A minibinder against a cyanobacterial COQ10 START domain protein

The starting design is an 85-residue minibinder with three helices, modelled against a coenzyme Q-binding protein COQ10 START domain-containing protein from the Cyanobacteriota/Melainabacteria group. Every structure and every effect on binding described here is a computed prediction, with no measurement behind it.

Target sequence: MKKSLGLLATLAICSFTASPAFSQSPSDGVTGKVEITAPAQAVWDAVHHERQSDPDITYSKVVEQKGNRVLLEQKFNSIPVVGAATCLLVQEETPLKRIDYKMVRSDKFKEMWGSWELAESPSGITLSLHSVLDTGLPYAQSVTNQFLKSKIDARLARVKTAAEGLAQKAH

Starting design: SYMARRFRRAKRETERLIRRLRGGERATERELEAIMNSLAKLAVEAFEAGSEEGEELVEVILEALKVIAERLARLRRARRASSGQ

Predicted starting complex, target first:
């Protein structure tokens, strides 16, 4: 590899340098969006299925439930830098519109929260997933955010495929 | 084996970057932010590969990110001090 700004520029030339993800703070989080050609109910059902079958989660156990509010204990397989992590979180649902979740405590996380949001669009539903994760290691936040972006995109893609499949079968 | 060779090469390049930064090589805030973002993307790829070479690369990248973060903090403080005059 020929260098023009020494070694510092070499990694930038590999086309990994254009992402804005590093400029985000933990409170800003990472957001992904996808357009889904399906009714809100199909999208809602697919989101719940994704939450039950998420390959990044070792287990998710309901500790307490009162109406639309659920207290969950979740264990994540492996988070960059910190490894396996356990989190107690509260989740609140607004049926067919959104799911909000926020950490109560964790063995590894300093902050964790996010939301799923369904918004009507001309072609069906715009599904958004916003996630904030802070492991308490500021120098590693860019790695955490890139990890979140990758996982958000994968989750949204699986939900889109599932929801559009449900909608197709309903016809 | 292509990925293993790629990760080993990136590890050596990152080690060299660490030495140059610790040796005082100049870099702008923009250059450091771009490198940090590039290293973060590579770290996720190496982490997800699950190989020994990937794990070794992640370790070195985290060291580089510490060095870069310290340098960025100094540059940002200096900029604020200058603009406060």
């Amino acid at each position: 590899m020929k260098k023009s700004l020494g070694l510092l520029a070499t990694l930038a030339i590999c086309s990994f340098t254009a992402s804005p993800a590093f400029s985000q703070s933990p409170s800003d989080g990472v957001t992904g969006k996808v357009e889904i050609t399906a009714p809100a109910q199909a999208v809602w059902d697919a989101v719940h299925h994704e939450r039950q079958s998420d390959p990044d989660i070792t287990y998710s156990k309901v500790v307490e439930q009162k109406g639309n509010r659920v207290l969950l204990e979740q264990k994540f397989n492996s988070i960059p830098v910190v490894g396996a992590a356990t989190c107690l979180l509260v989740q609140e649902e607004t049926p067919l519109k959104r799911i909000d979740y926020k950490m109560v405590r964790s063995d590894k996380f300093k902050e964790m929260w996010g939301s799923w949001e369904l918004a009507e669009s001309p072609s069906g539903i715009t599904l958004s997933l916003h996630s904030v994760l802070d492991t308490g290691l500021p120098y590693a936040q860019s790695v955490t955010n890139q990890f979140l972006k990758s996982k958000i995109d994968a989750r949204l893609a699986r939900v889109k495929t599932a929801a559009e499949g449900l909608a197709q079968k309903a016809h | 084996s292509y990925m293993a060779r790629r990760f080993r090469r990136a590890k050596r390049e990152t080690e060299r970057l660490i030495r140059r930064l610790r040796g005082g090589e100049r870099a702008t805030e923009r250059e450091l932010e771009a490198i940090m973002n590039s290293l973060a993307k590579l770290a996720v790829e190496a982490f997800e590969a699950g190989s020994e070479e990937g794990e070794e690369l992640v370790e070195v990248i985290l060291e580089a990110l510490k060095v870069i973060a310290e340098r960025l903090a100094r540059l940002r403080r200096a900029r604020r001090a200058s603009s406060g005059q």

Binder helix 2 lies along the target helix bearing Ser142, Val143, Gln146, Phe147 and Lys151, and reaches the target loop at Ser78 to Pro80. Helix 3 meets the target's Val81 and Tyr139. Further contacts, some from helix 1, involve Leu7, Leu8 and Phe22 near the target's N-terminus. Each trial mutates the best design so far and is compared with it.

Trial 1 combines p.Glu13Arg in helix 1 with p.Met36Glu and p.Ser38Ala in helix 2. Glu13 and Ser38 only graze target Leu11, while Met36 rests on target Phe22. Predicted affinity rises, and all three mutations are carried forward. Glu36 now lies against target Ser142, Arg13 and Ala38 have no lasting contact, and binder Glu33 lets go of Phe22. A polar side chain may suit the serine's surroundings better than methionine, but the gain cannot be assigned to one mutation.

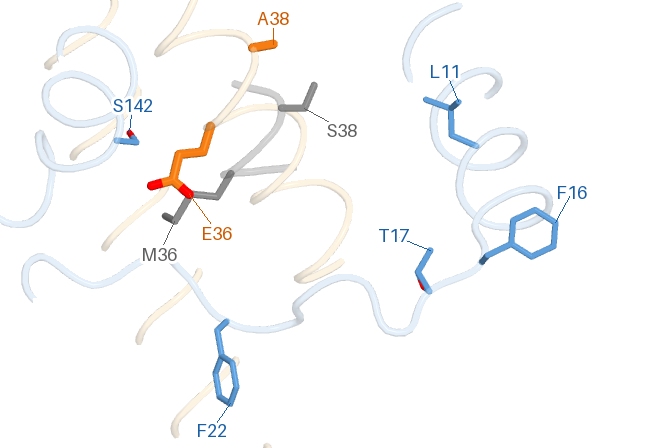
The sites of p.Met36Glu and p.Ser38Ala, with old side chains in gray, new ones in orange and target residues, including Leu11, Phe22 and Ser142, in blue. In every panel, a dashed line is a polar contact in that particular model; some don't hold up in repeat predictions, and the text doesn't count them.

Trial 2 makes p.Glu48Ile in helix 2, where the glutamate forms a salt bridge with target Lys151. The variant is predicted to bind much more weakly. Ile48 finds no stable partner and the binder shifts. Isoleucine cannot pair with a charged lysine, so the lost bridge is the likely cause.

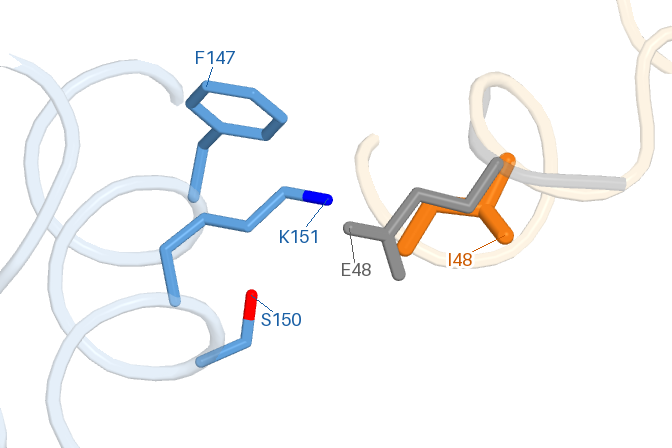
The p.Glu48Ile site with target Phe147, Ser150 and Lys151.

Trial 3 pairs p.Arg30Tyr with p.Glu36Leu, both in helix 2. Arg30 has no regular contact with the target, and Glu36 sits against target Ser142. The pair scores far below the best design so far. In a shifted model, Tyr30 only brushes target Ile13 and Leu36 hardly reaches Ser142. Leucine may be a poor neighbour for a hydroxyl, though the tyrosine could share the blame.

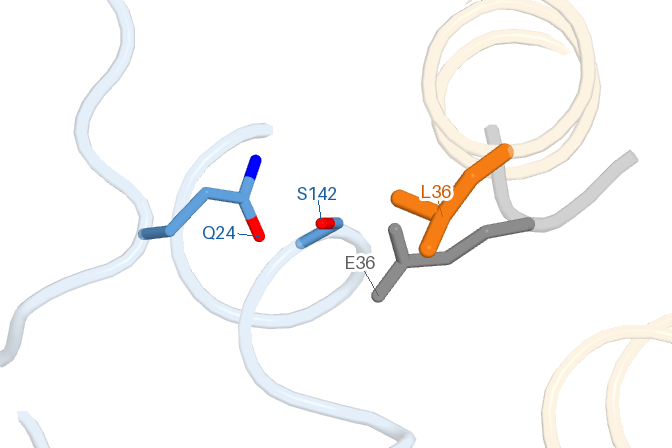
The p.Glu36Leu site with target Gln24 and Ser142.

Trial 4 introduces p.Phe47Trp and p.Ala49His in helix 2. Phe47 lies against target Ser78, Ile79 and Pro80, while Ala49 makes no steady contact. This design is predicted to bind more tightly, and both mutations stay. Trp47 hydrogen-bonds to Ser78 and covers the target loop at Ile79, Pro80, Val81 and Gly83. The binder moves a little, and its Leu62 gains target Ala140. The indole offers a broader surface and a hydrogen-bond donor that phenylalanine lacks. It is the likelier contributor, since His49 stays off the target, but neither mutation is tested alone.

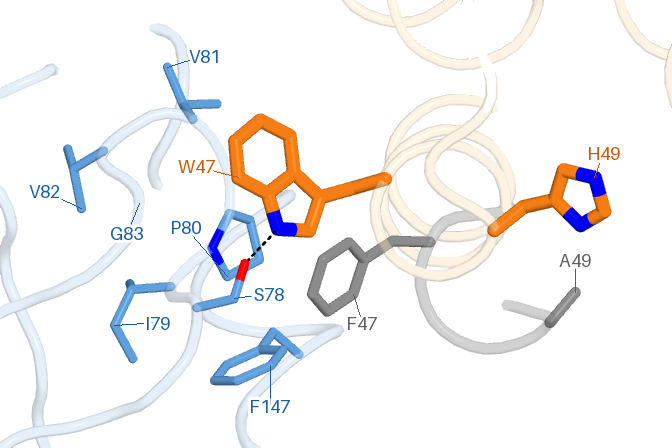
The sites of p.Phe47Trp and p.Ala49His with the target loop from Ser78 to Gly83.

Trial 5 brings together p.Ala40Phe and p.Trp47Gly in helix 2 and p.Lys66Met in helix 3. Ala40 sits on target Ser142 and Val143, Trp47 covers the loop, and Lys66 leans on target Tyr139. Predicted affinity falls sharply. The binder docks differently: Gly47 holds nothing, Phe40 meets target Pro80, Val81, Ala140, Val143 and Thr144, and Met66 ends up by target Phe147, Ser150 and Lys151. Removing the indole while adding a ring at a close-fitting position plausibly undoes the earlier fit.

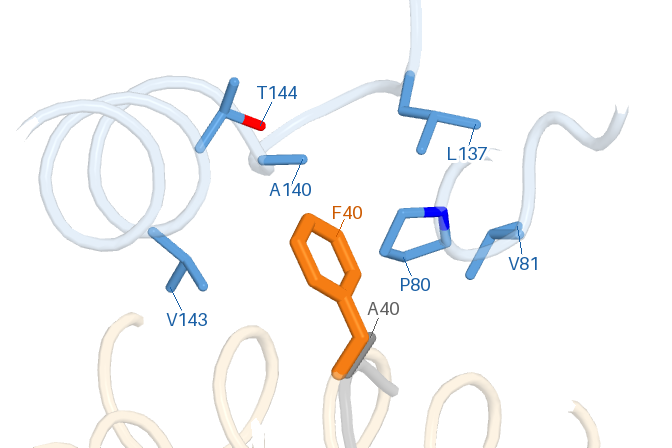
The p.Ala40Phe site with target Pro80, Val81, Ala140 and Val143, the old binder laid onto the new pose.

Trial 6 tests p.Ala27Glu, in the loop before helix 2, with p.Ala43Ile in that helix. Ala27 skims target Leu7, and Ala43 touches target Val143. The result scores well below the best design so far. Glu27 has no lasting contact, and Ile43 still meets Val143, but with the binder in a different orientation. There may be too little room for a branched side chain here, although the glutamate's effect is not separated out.

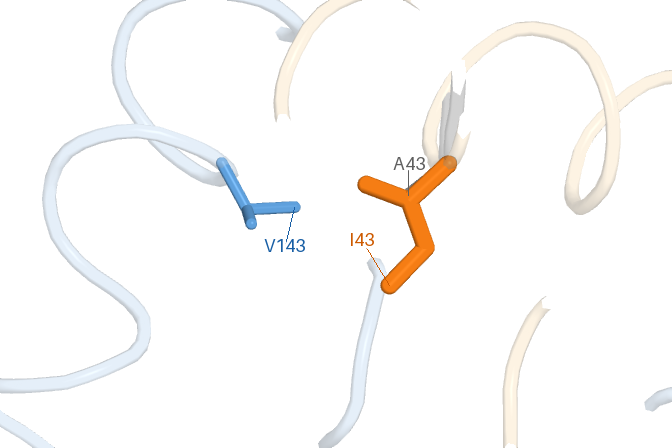
The p.Ala43Ile site with target Val143, the old binder superposed on the new pose.

Trial 7 makes the single mutation p.Ala69Gln in helix 3, where the alanine rests against target Tyr139. Predicted affinity rises, and Gln69 is carried forward. With a small adjustment of the binder, the glutamine keeps the contact and adds a hydrogen bond to the backbone of Tyr139. Its length and terminal amide probably let it reach a polar group that a methyl cannot use.

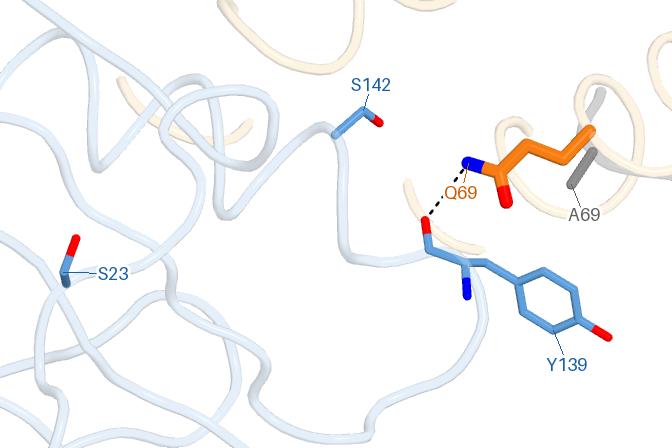
The p.Ala69Gln site with target Ser23, Tyr139 and Ser142.

Trial 8 combines p.Val44Ile in helix 2 with p.Gln69Ser. Val44 nestles among target Val143, Gln146 and Phe147, and Gln69 holds the backbone of target Tyr139. Much weaker binding is predicted. Ile44 trades Gln146 for target Pro80, and Ser69 scarcely reaches Tyr139. The displaced binder also loses the Glu48 salt bridge and Leu62's contact with target Ala140. Serine seems too short for the hydrogen bond, and isoleucine's extra carbon may push helix 2 out of place.

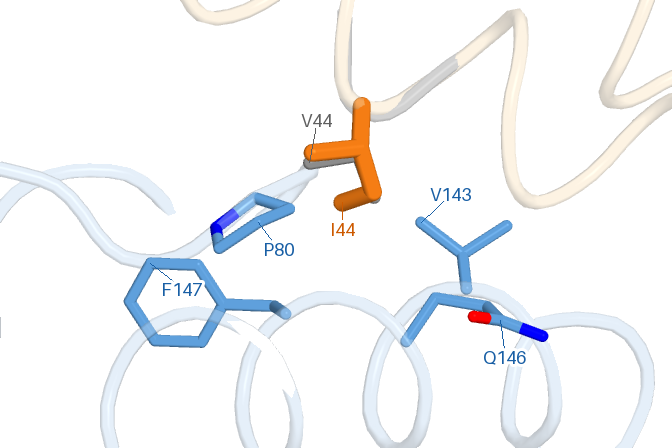
The p.Val44Ile site with target Pro80, Val143, Gln146 and Phe147, the old binder laid onto the new pose.

Trial 9 applies p.Asn37Lys and p.Ala43Val to helix 2. Asn37 hydrogen-bonds to target Gln146, and Ala43 touches target Val143. Predicted affinity falls a long way. Lys37 finds no partner, Val43 stays on Val143, and binder Leu62 loses target Ala140. The missing amide-to-amide bond, crowding at position 43, or both could account for this.

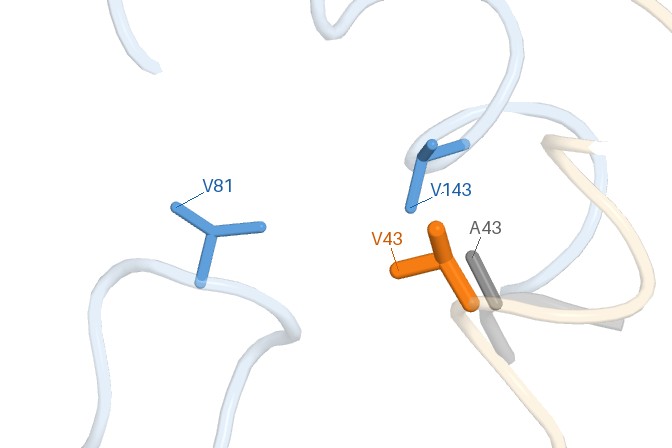
The p.Ala43Val site with target Val81 and Val143.

Trial 10 tries p.Lys66His alone, replacing the helix 3 lysine that lies along target Tyr139. It scores below the best design so far. His66 still touches Tyr139, so the contacts do not explain the loss. A long, flexible, positively charged side chain may simply suit the aromatic ring better.

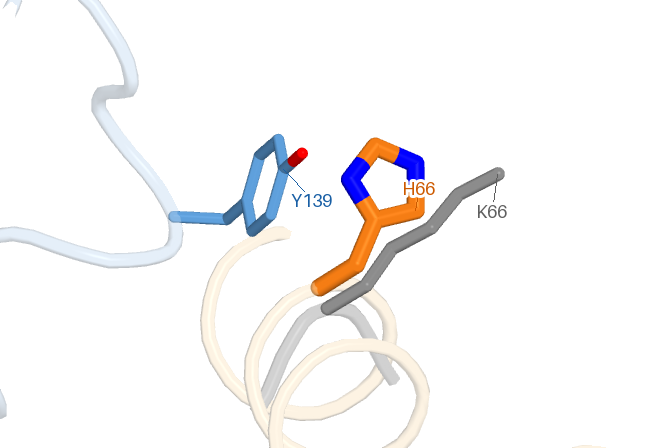
The p.Lys66His site with target Tyr139.

Trial 11 combines p.Glu36Asp and p.Glu48Lys with p.Val58Ala in helix 3. The glutamates meet target Ser142 and Lys151 respectively, and Val58 grazes target Val81. The variant is predicted to bind far more weakly. Asp36 hydrogen-bonds to Ser142 and Lys48 to target Ser150, while Ala58 touches nothing reliably. The binder slides, costing Trp47 its contact with target Gly83 and Gln69 its backbone bond. Placing a positive charge near Lys151 probably outweighs the new hydrogen bonds.

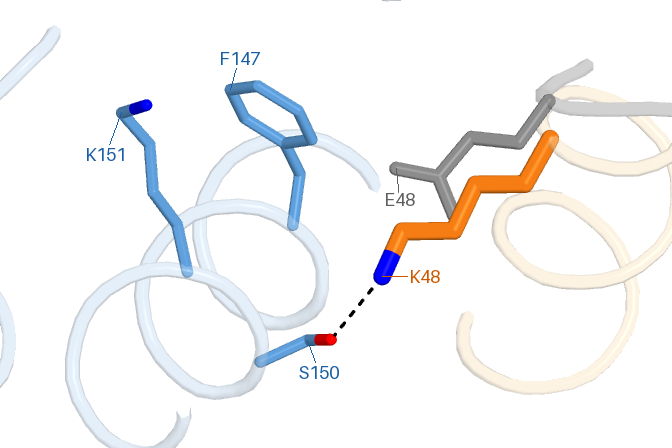
The p.Glu48Lys site with target Phe147, Ser150 and Lys151.

Trial 12 pairs p.Val44Ile with p.Leu62Tyr in helix 3. Val44 contacts target Val143, Gln146 and Phe147, and Leu62 contacts target Val81 and Ala140. Predicted affinity falls steeply. The model cannot place the binder reliably, so no new contacts can be read. Enlarging both side chains may overfill the interface.

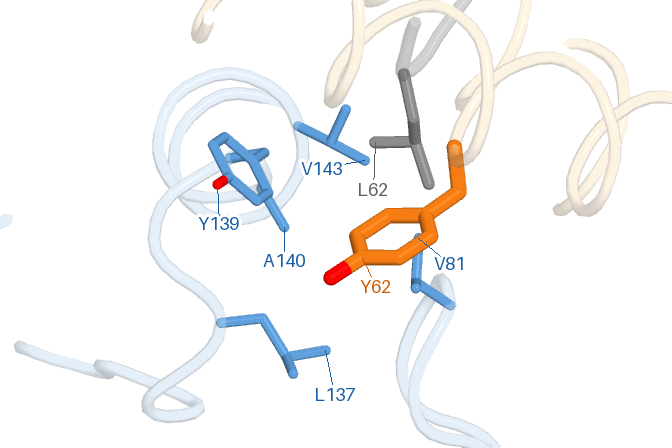
The p.Leu62Tyr site with target Val81, Tyr139, Ala140 and Val143.

Trial 13 makes p.Glu48Gln and p.Lys66Phe, replacing the binder's partners for target Lys151 and Tyr139. The combination scores far below the best design so far. Gln48 only brushes target Phe147 and Lys151. The binder shifts, with Phe66 against target Phe16 and Tyr139, and Leu62 also reaching Tyr139. Glutamine has glutamate's shape without its charge, which suggests that the charge matters, though Phe66 may contribute to the loss.

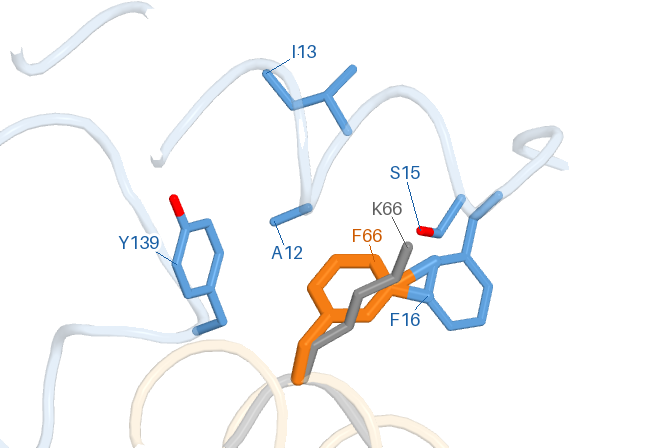
The p.Lys66Phe site with target Phe16 and Tyr139, the old binder overlaid on the new pose.

Trial 14 makes p.Leu62Ala, shortening the side chain that spans target Val81 and Ala140. This mutation alone is predicted to weaken binding greatly. Ala62 merely skims target Tyr139, the binder moves, and Gln69 loses its backbone bond. Leucine appears to fill a hydrophobic gap and thereby steady helix 3.

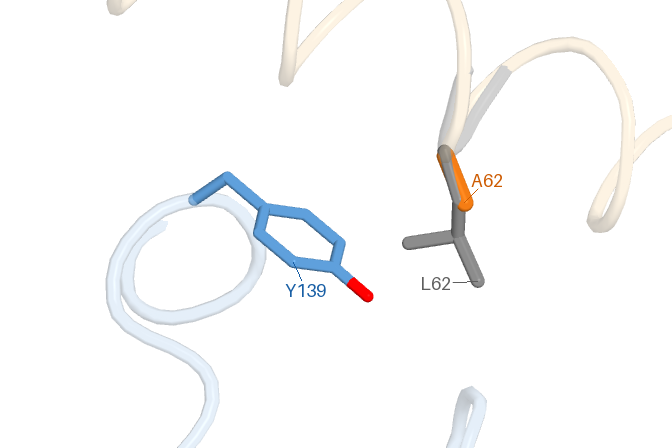
The p.Leu62Ala site with target Tyr139, the old binder laid onto the new pose.

Trial 15 introduces p.Ala10Glu in helix 1, p.Trp47Tyr and p.Lys66Glu. Ala10 has no steady target contact, Trp47 covers the target loop, and Lys66 rests on target Tyr139. Predicted affinity falls markedly. Glu10 stays off the target. Tyr47 hydrogen-bonds to target Ser78 and the backbone of Ile79 and touches Pro80, but misses Val81 and Gly83. Glu66 remains on Tyr139, and Glu36 gains a hydrogen bond to target Ser142, while Gln69 loses its own. Reduced loop coverage and the charge reversal at position 66 are both plausible causes.

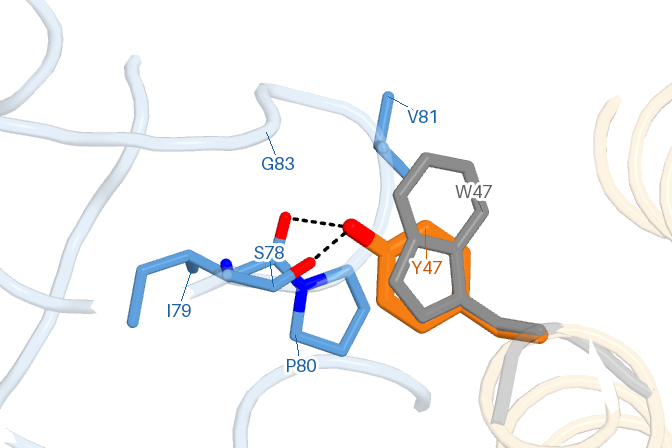
The p.Trp47Tyr site with target Ser78, Ile79, Pro80, Val81 and Gly83, the old binder superposed on the new pose.

Trial 16 changes two helix 2 alanines with p.Ala40Ser and p.Ala43Arg. Both touch target Val143, and Ala40 also meets target Ser142 and Gln146. The design scores far below the best design so far, and its placement is too uncertain to describe. A hydroxyl and a bulky charged group are probably hard to bury against valine.

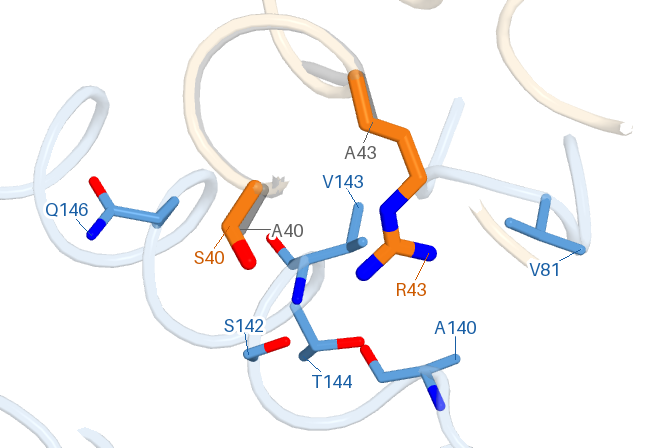
The sites of p.Ala43Arg and p.Ala40Ser with target Ser142, Val143 and Gln146, the variant laid onto the earlier design's pose.

Trial 17 combines p.Glu36Arg, p.Ala40Pro and p.Glu48Lys. Glu36 lies on target Ser142, Ala40 on target Ser142, Val143 and Gln146, and Glu48 pairs with target Lys151. Binding is predicted to be much weaker. Arg36 makes no stable contact, Pro40 loses Gln146, and Lys48 again turns to target Ser150. The binder shifts and Gln69's backbone bond breaks. Proline tends to distort a helix, and the two charge reversals may add to the damage.

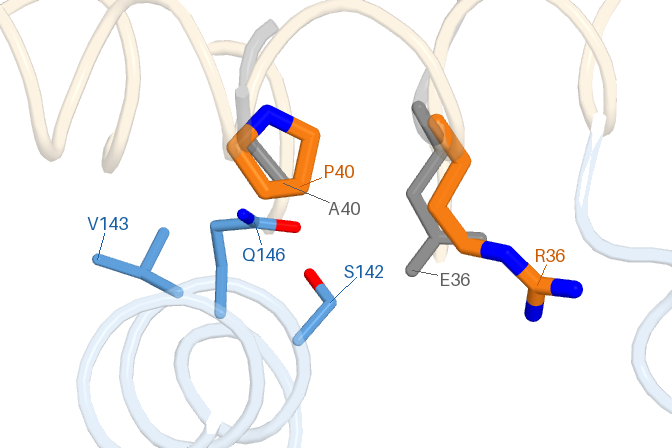
The sites of p.Ala40Pro and p.Glu36Arg with target Ser142, Val143 and Gln146, the old binder laid onto the new pose.

Trial 18 pairs p.Ala40Arg with p.Val44Leu, one turn apart on helix 2. Between them, the original residues cover target Ser142, Val143, Gln146 and Phe147. Predicted affinity falls heavily, and no dependable arrangement of the complex emerges. The larger side chains likely keep the binder and target helices from coming together.

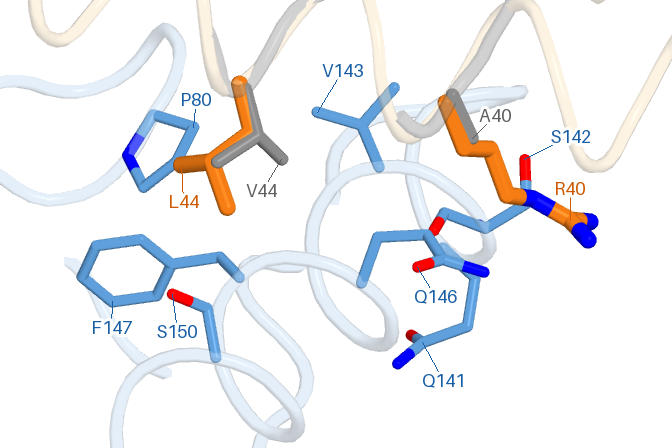
The sites of p.Ala40Arg and p.Val44Leu with target Ser142, Val143, Gln146 and Phe147, the variant laid onto the earlier design's pose.

The best design overall is the one from trial 7, carrying p.Glu13Arg, p.Met36Glu, p.Ser38Ala, p.Phe47Trp, p.Ala49His and p.Ala69Gln. It is predicted to bind far more tightly than the starting design, and its interface is modelled with confidence.

Final design: SYMARRFRRAKRRTERLIRRLRGGERATERELEAIENALAKLAVEAWEHGSEEGEELVEVILEALKVIQERLARLRRARRASSGQ

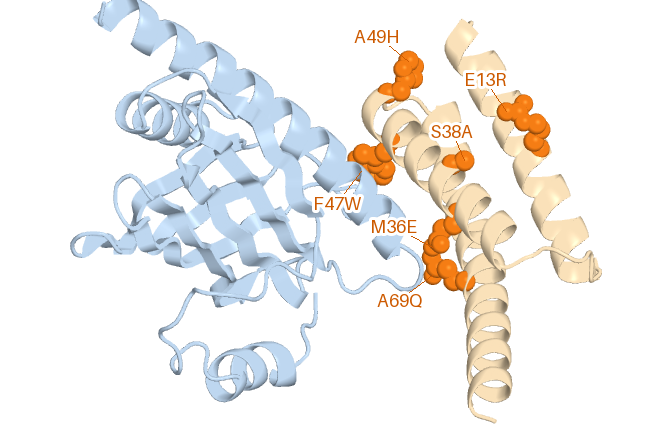
The whole final complex, with the target in pale blue, the binder in pale orange and the side chains that differ from the start as orange spheres.

Against this target, the predictions favor a binder whose helix 2 presents a low, nonpolar face to the target helix around Val143, using Ala40, Ala43 and Val44. Every variant altering these positions scores far lower, although each carries other mutations too. Around that face, binder Glu36 meets target Ser142, Asn37 and Lys41 meet target Gln146, and position 48 favors a negative charge for target Lys151. The target loop from Ser78 to Gly83 is best served by a broad aromatic with a hydrogen-bond donor, Trp47.

On helix 3, the predictions favor a medium-sized hydrophobic residue, Leu62, between target Val81 and Ala140, with Lys66 along target Tyr139 and Gln69 reaching its backbone. Single mutations give the clearest support for Glu48, Leu62, Lys66 and Gln69. The changes to avoid are added bulk or proline on the close-fitting face of helix 2, neutralizing or reversing the charge at position 48, and shortening the side chains at 47, 62 or 69.